The target is a CopG-family ribbon-helix-helix protein from Acidobacteriaceae, or possibly one domain of it. The site of interest is a mostly helical surface in the latter half of its chain.

Target sequence: MRVLPNTETRTLEDRLSRSKSRPARAYVAQARVTGPEQHELESAARRQGKALSEWARDVLLREARHSSGDAVFTELIATRMLMVNLLKPLALGEKVSPAWITEAMTMVRKEKHKAAQEVMQQYTQAAGKE

Starting binder, a 79-residue minibinder: SEFEERLRRRFDDQFELVRFLRDPEVKNDPADLAELRRKLKRLFDLDLDDEGVKRIVAGIPSTDFDALEAAYRAAKRAR

A model of the two together, with the target as the first chain:
Amino acid sequence: MRVLPNTETRTLEDRLSRSKSRPARAYVAQARVTGPEQHELESAARRQGKALSEWARDVLLREARHSSGDAVFTELIATRMLMVNLLKPLALGEKVSPAWITEAMTMVRKEKHKAAQEVMQQYTQAAGKE
Amino acid sequence: SEFEERLRRRFDDQFELVRFLRDPEVKNDPADLAELRRKLKRLFDLDLDDEGVKRIVAGIPSTDFDALEAAYRAAKRAR
């Protein structure tokens, strides 16, 4: 006497299929990694309870979107860059003309996002090394 | 985050130092110069002697910091 698999299993499959009916993930973003790197990435995903592929997708998208992230922090860094670029010539006895200020503001506008990312990375690494 | 708040506080200290230097009542007291030199090194990584600090103090009144103050105000307040 043996009970055949019933249609209730198909109902559960329907719920899983609904999750699978999201927009297709037709592309792969990938990089080759070493064995130790693979282990490190797998451990990070496991700590968050995620499969490696889902974790990696989340991290890559977060990083891609982070470049437009905290606008307030980026403007604070831009203001700091401008202050330093004004204080240095003053310390040398040079006059800071309006044209110089305009050039400094233009340079800061171009570099502020990269500078903000570098500053955040530095403080994150310093805080995490202990 | 806690370190982000520390960075914002450090930024406030930097701006407050610049505002202090713009105050026309700032004097060239030797004790003030030594303190300003230490603050400029700590906050801006500028390694100055007393003459460099005096040059900054002398040059700031003729420097247009309006754009800097506007940027600071915008960064501090939600808009």
């Amino acid at each position: 006497m043996r009970v055949l698999p019933n249609t209730e299993t198909r109902t559960l499959e329907d719920r899983l299929s609904r999750s699978k009916s999201r927009p297709a993930r037709a592309y792969v973003a990938q990089a080759r990694v070493t064995g130790p790197e693979q282990h490190e990435l797998e451990s990070a995903a496991r700590r968050q309870g995620k499969a490696l592929s889902e974790w990696a997708r989340d991290v890559l998208l977060r990083e891609a979107r982070h470049s437009s992230g905290d606008a307030v922090f980026t403007e604070l860094i831009a203001t700091r860059m401008l202050m330093v670029n004004l204080l240095k010539p003053l310390a040398l006895g040079e006059k800071v003309s309006p044209a110089w200020i305009t050039e400094a503001m233009t340079m800061v506008r171009k570099e502020k996002h990269k500078a903000a990312q570098e500053v955040m990375q530095q403080y994150t690494q310093a805080a995490g090394k202990e | 985050s806690e370190f982000e708040e520390r960075l914002r506080r450090r930024f406030d200290d930097q701006f407050e130092l610049v505002r202090f230097l713009r105050d026309p009542e700032v004097k060239n007291d030797p004790a003030d110069l030594a303190e300003l030199r230490r603050k400029l090194k700590r906050l801006f990584d500028l390694d100055l002697d007393d003459e460099g600090v005096k040059r900054i103090v002398a040059g700031i009144p003729s420097t247009d910091f309006d754009a800097l103050e506007a940027a600071y105000r915008a960064a501090k307040r939600a808009r």

All structures and binding effects described here come from computer prediction, not laboratory measurement. Each round is compared with the baseline, the best design so far, and substitutions always belong to the binder. The starting design cannot be placed reliably on the target, so its contacts are unknown.

## Round 1

Problem: What does Leu48→Glu, a new charge in a binder loop, do?

Solution: Computed binding goes down. The binder's position remains uncertain, so contacts offer no explanation.

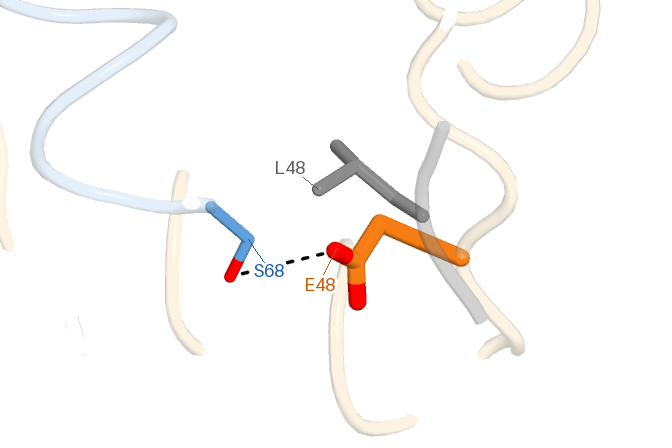
Leu48→Glu near target Ser68, with the old side chain overlaid in gray, the new one in orange and the target in blue. Only one of the repeated predictions is pictured each time, with dashes for its possible hydrogen bonds; the text goes by what most predictions agree on, which may be fewer bonds.

## Round 2

Problem: How does Glu4→Ile/Leu7→Ile/Ile56→Val, which puts β-branched side chains in helices 1 and 3, fare?

Solution: It sends computed binding down. No dependable pose emerges, and no substitution can be singled out.

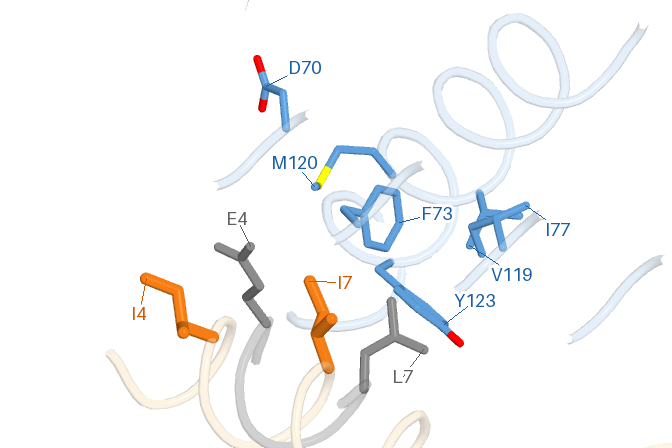
Glu4→Ile/Leu7→Ile near target Asp70, Phe73 and Tyr123.

## Round 3

Problem: What follows from Phe3→Ala/Gln14→Met in helix 1, together with Leu40→Phe in helix 2?

Solution: Computed binding holds about level, and the placement is still unresolved.

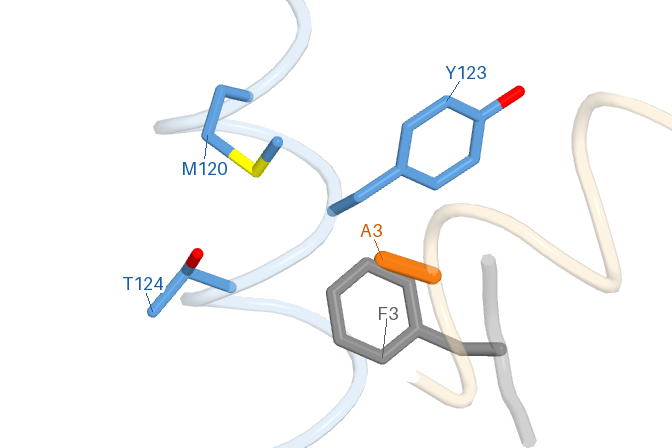
Phe3→Ala near target Met120, Tyr123 and Thr124.

## Round 4

Problem: Leu7→Asn/Phe44→Thr/Leu46→Phe makes two helical positions polar and a loop position aromatic. What happens?

Solution: Computed binding goes down. Without a trustworthy pose, the cause stays open.

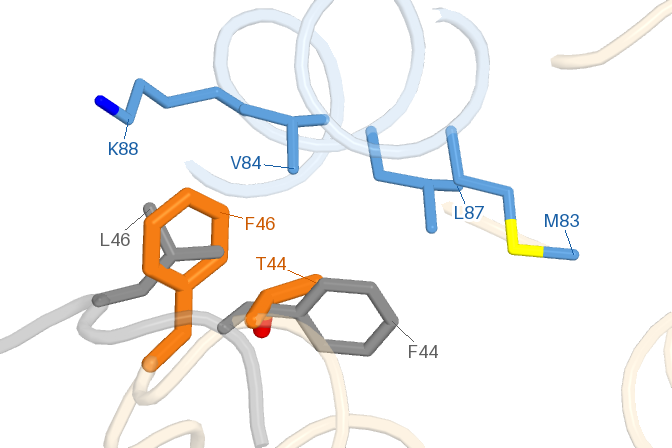
Phe44→Thr/Leu46→Phe near target Met83, Val84, Leu87 and Lys88.

## Round 5

Problem: What comes of reworking helix 1 with Phe3→Leu/Leu7→Arg/Arg10→His?

Solution: Computed binding is essentially unchanged, so the starting design remains the baseline. Contacts do appear: Leu3 rests against target Tyr123, His10 grazes it, and Arg7 lies along target Phe73, Met120 and Tyr123.

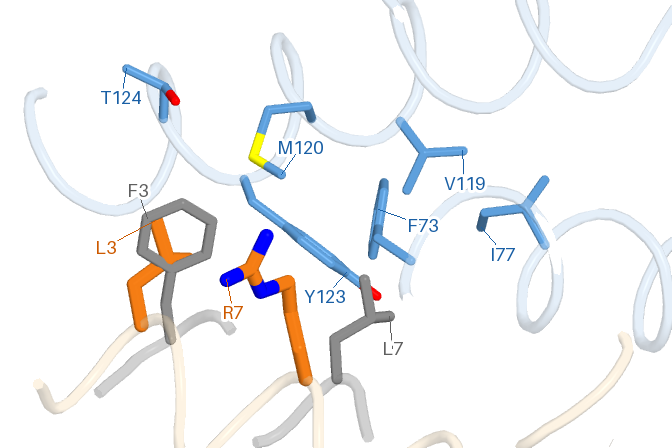
Phe3→Leu/Leu7→Arg near target Phe73, Met120 and Tyr123.

## Round 6

Problem: How does the design respond to Leu7→Gln/Phe44→Leu/Gly52→Ala, spread across helices 1, 2 and 3?

Solution: Computed binding goes up sharply, making this the baseline. Gln7 meets target Phe73 and Leu76, Leu44 sits against target Met83 and Val84, and Ala52 brushes target Ala91. Leucine may fit that nonpolar patch better than a rigid ring, and alanine may steady helix 3, but their contributions cannot be separated.

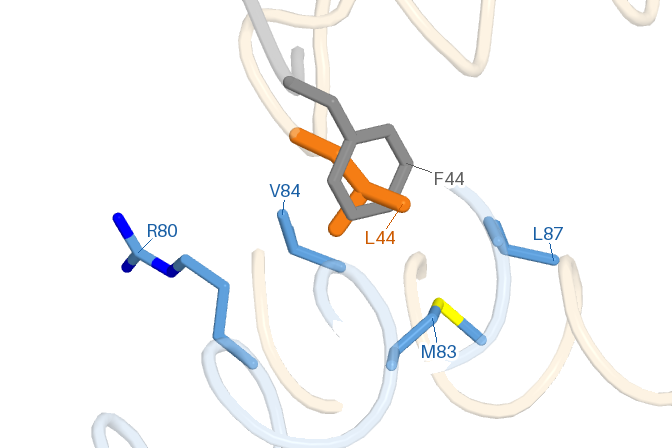
Phe44→Leu beside target Arg80, Met83, Val84 and Leu87.

## Round 7

Problem: Binder Glu4 has no lasting contact, Leu43 grazes target Arg80, and Tyr72 leans on target Thr79 and Met83. What does Glu4→Trp/Leu43→Ala/Tyr72→Phe do?

Solution: Computed binding goes down steeply, and the pose becomes unreliable. Shrinking Leu43 might loosen the binder's fold, though the added bulk or the lost hydroxyl could also be responsible.

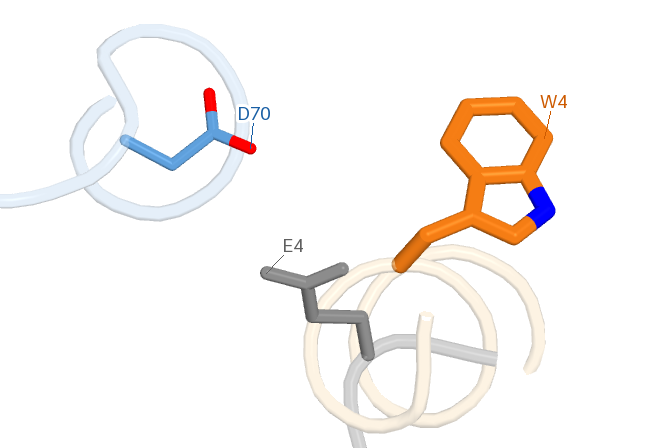
Glu4→Trp near target Asp70, overlaid on the baseline pose.

## Round 8

Problem: Binder Ala71, in helix 4, only skims target Thr79. What is the effect of Ala71→Arg?

Solution: Computed binding hardly moves, and the baseline stays. Arg71 lies against target Thr79 and forms a salt bridge with target Glu75, but also approaches target Lys112. Attraction and repulsion may cancel.

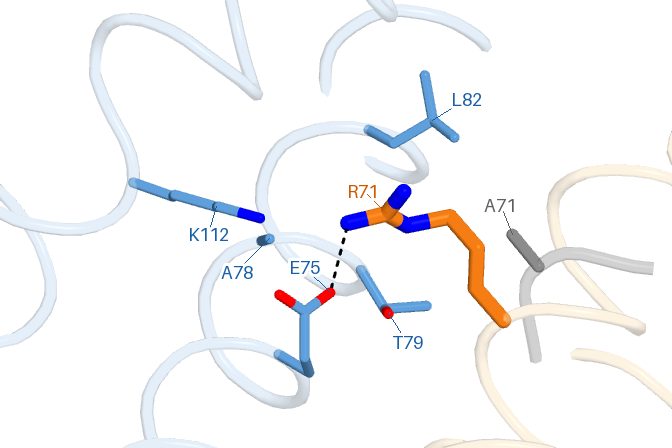
Ala71→Arg among target Glu75, Thr79 and Lys112.

## Round 9

Problem: Binder Phe11, in helix 1, rests against target Leu76. What happens with Phe11→Leu?

Solution: Computed binding goes up, and Leu11 is carried forward. It keeps that contact, while binder Arg10 now reaches target Leu76 and binder Ala75 reaches target Glu75. Removing the ring probably lets the surfaces settle closer.

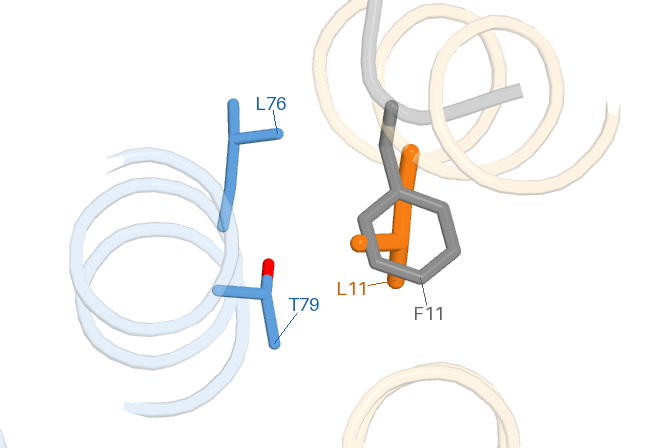
Phe11→Leu beside target Leu76 and Thr79.

## Round 10

Problem: Binder Phe3 contacts target Phe73, Met120 and Tyr123, loop residue Leu46 contacts target Leu87 and Lys88, and Ala52 brushes target Ala91. How does Phe3→Asp/Leu46→Arg/Ala52→Ser fare?

Solution: Computed binding goes far down, leaving no reliable placement. Plausibly, aspartate is a poor partner for a hydrophobic cluster and arginine repels target Lys88, but neither is tested alone.

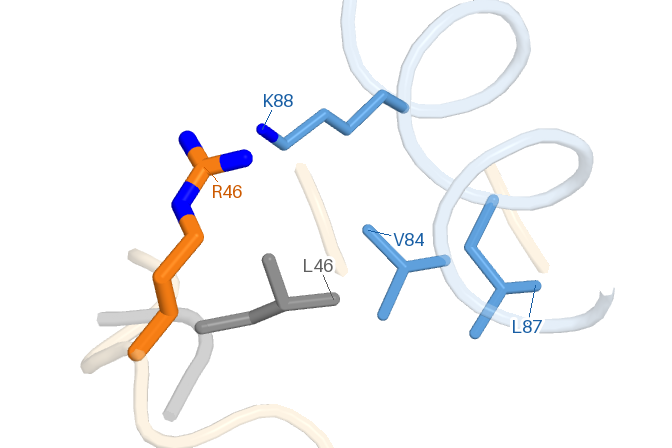
Leu46→Arg near target Val84, Leu87 and Lys88, overlaid on the baseline pose.

## Round 11

Problem: What does Leu46→Ile do by itself, where the leucine lies against target Leu87 and Lys88?

Solution: The swap takes computed binding down. Ile46 touches target Val84 instead, while binder Arg10 loses target Leu76 and binder Leu17 loses target Met83. Branching nearer the backbone seems to shift the fit, even with hydrophobicity preserved.

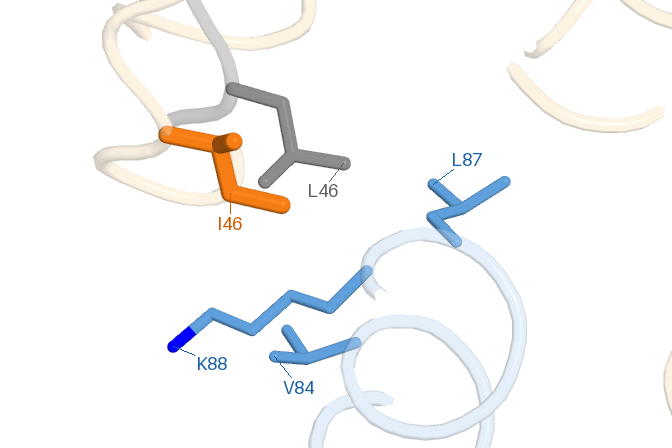
Leu46→Ile beside target Val84, Leu87 and Lys88.

## Round 12

Problem: Binder Arg6 and Lys54 make no persistent contact, and Asp64 grazes target Ile101. What follows from Arg6→Glu/Lys54→Ala/Asp64→Ala?

Solution: Computed binding goes up, and all three join the baseline. Glu6 and Ala54 stay clear of the target, while Ala64 lightly touches target Leu86 and Ile101. Binder Gln14 gains contact with target Leu76 and Met83, and Ala52 settles against target Ala91. Binder Val18, Leu46 and Thr63 lose target Met83, Leu87 and Val96, respectively. Removing a charge beside nonpolar residues may help, as may steadier helices.

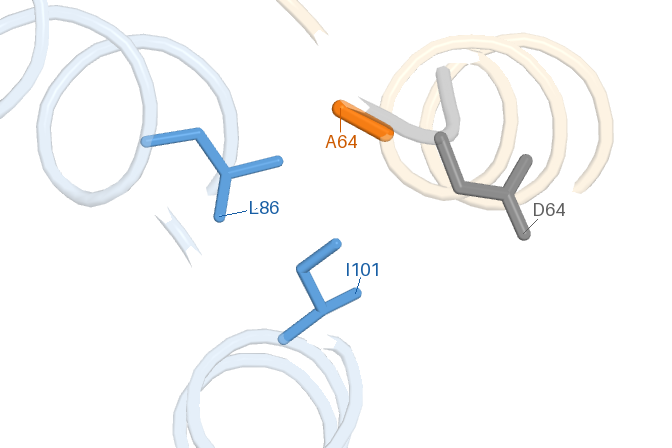
Asp64→Ala beside target Leu86 and Ile101.

## Round 13

Problem: Binder Glu4 skims target Val72, and Leu46 contacts target Lys88. Gln14 lies against target Leu76 and Met83 and hydrogen-bonds to the former's backbone. What does Glu4→Leu/Gln14→Glu/Leu46→Ile do?

Solution: Computed binding goes down heavily. Leu4 meets target Gly69 and Phe73, Glu14 trades its former contacts for a salt bridge with target Arg80, and Ile46 only grazes target Val84 and Leu87. Binder Phe3 and Ala71 gain contacts, but Leu21 and Arg55 lose target Leu87 and Ala91. Ile46 is already unfavorable alone, and glutamate's inability to donate the hydrogen bond may add to the cost.

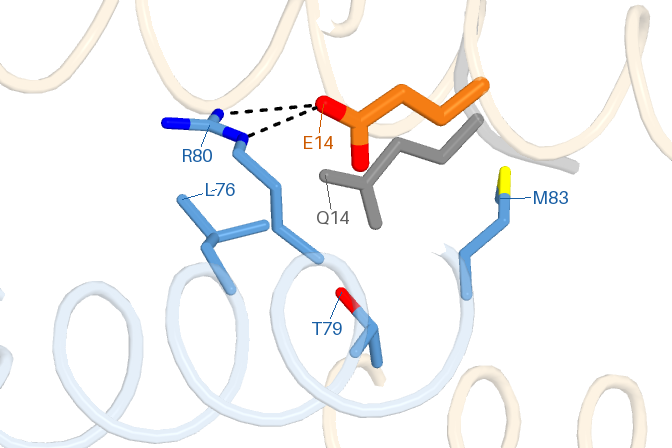
Gln14→Glu among target Leu76, Arg80 and Met83.

## Round 14

Problem: Binder Arg8 lies against target Val72. What changes with Arg8→Leu?

Solution: Computed binding stays about where it was, and Arg8 is retained. Leucine makes the same contact, suggesting that arginine's hydrocarbon stem already suffices.

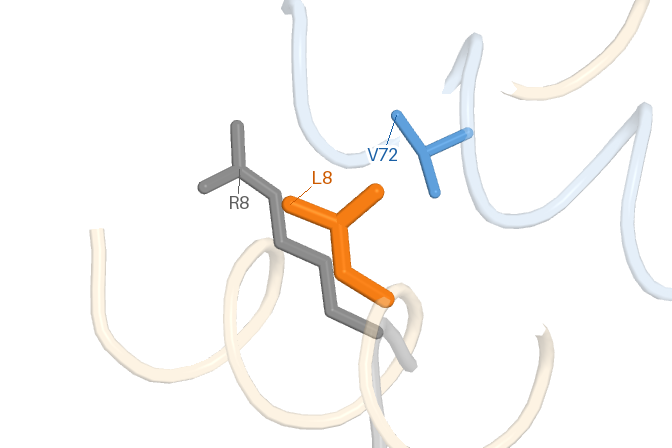
Arg8→Leu beside target Val72.

## Round 15

Problem: Binder Ala52 sits against target Ala91. How does Ala52→Glu fare?

Solution: There is no real change in computed binding, so Ala52 stays. Glu52 keeps the contact, perhaps with its charge facing solvent.

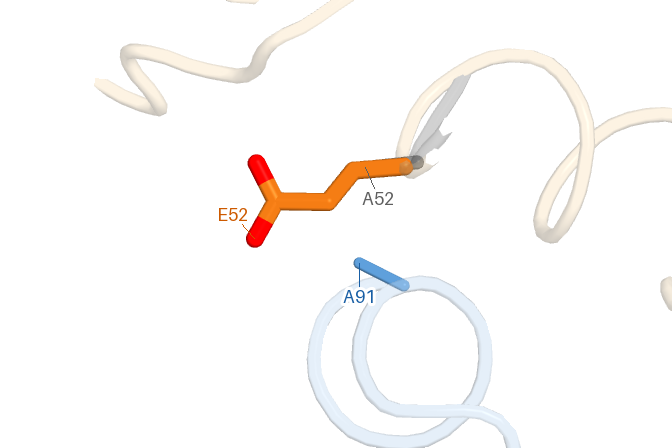
Ala52→Glu beside target Ala91.

## Round 16

Problem: Binder Arg10 and Leu11 contact target Leu76, with Arg10 also near target Arg80, while Ala71 skims target Thr79 and Leu82. What comes of Arg10→Lys/Leu11→Gln/Ala71→Lys?

Solution: Computed binding is roughly steady, and the baseline stands. Lys10 and Gln11 keep target Leu76, and Gln11 hydrogen-bonds to the backbone of target Val72. Lys71 contacts target Ala78 and Leu82 and pairs with target Glu75, but sits near target Lys112. Binder Phe15 gains a contact while Gln14, Arg55 and Ala75 lose some, so the effects may offset.

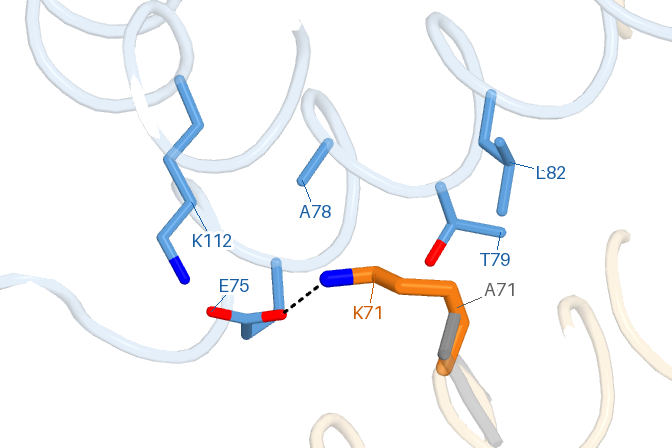
Ala71→Lys among target Glu75, Ala78, Leu82 and Lys112.

## Round 17

Problem: Binder Gln14 hydrogen-bonds to the backbone of target Leu76, Leu21 contacts target Leu87, and Ala67 contacts target Met105. What does Gln14→Leu/Leu21→Gln/Ala67→Leu do?

Solution: Down goes computed binding, by a wide margin, and the pose turns uncertain. A lost hydrogen bond, a polar group against target Leu87 or crowding at target Met105 could each contribute.

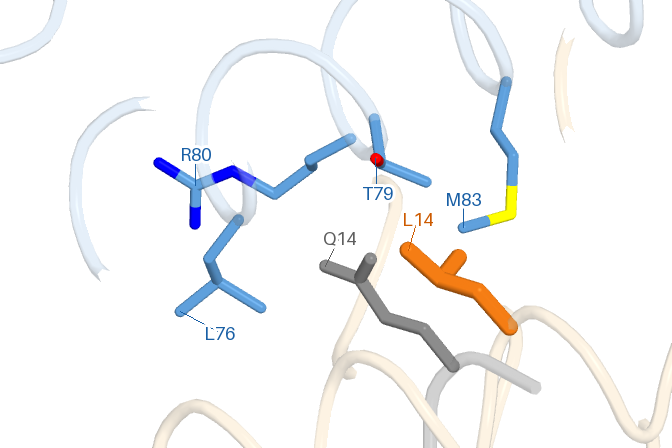
Gln14→Leu near target Leu76, Arg80 and Met83, overlaid on the baseline pose.

## The resulting design

The best design comes from round 12 and carries Arg6→Glu/Leu7→Gln/Phe11→Leu/Phe44→Leu/Gly52→Ala/Lys54→Ala/Asp64→Ala. Its computed binding is far above the start's, and its interface is predicted with confidence.

Final sequence: SEFEEEQRRRLDDQFELVRFLRDPEVKNDPADLAELRRKLKRLLDLDLDDEAVARIVAGIPSTAFDALEAAYRAAKRAR

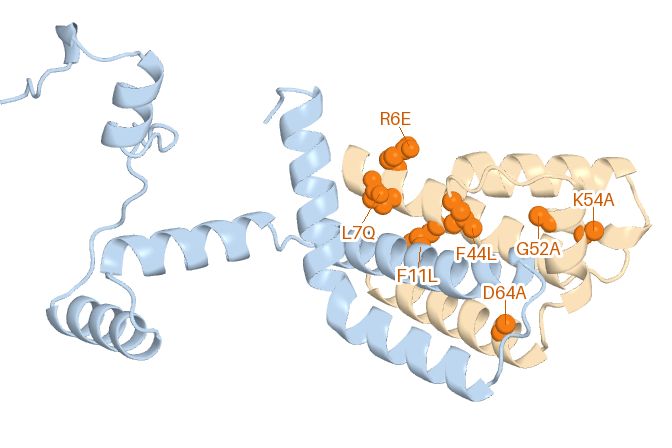
The whole final complex, with the target pale blue, the binder pale orange and the substituted side chains as orange spheres.

## What this target wants

The predictions favor broad, mostly nonpolar contact along the target's helices. In binder helix 1, Phe3 and Gln7 cover target Phe73, Leu11 meets target Leu76, and Leu21 meets target Leu87. Gln14 combines packing with a hydrogen bond to the target backbone. Further along, binder Leu44 covers target Arg80, Met83 and Val84, and Leu46 lies against target Lys88. Binder Leu48, Arg55, Ile56 and Ile60 gather around target Leu90 and Ala91, while Ala67 meets target Met105 and Leu68 meets target Leu82, Met83 and Leu86.

The clearest predicted preferences, each tested alone, are leucine over phenylalanine at binder position 11 and leucine over isoleucine at 46. Leu44 and Ala64 are supported only as parts of groups. Binder positions 8, 52 and 71 tolerate charged and nonpolar side chains alike.

On weaker, grouped evidence, the predictions argue against replacing binder Gln14, putting charges at 3 or 46, making 21 polar or enlarging 67. None of the added salt bridges comes with a predicted gain, so preserving the close nonpolar fit looks the better course.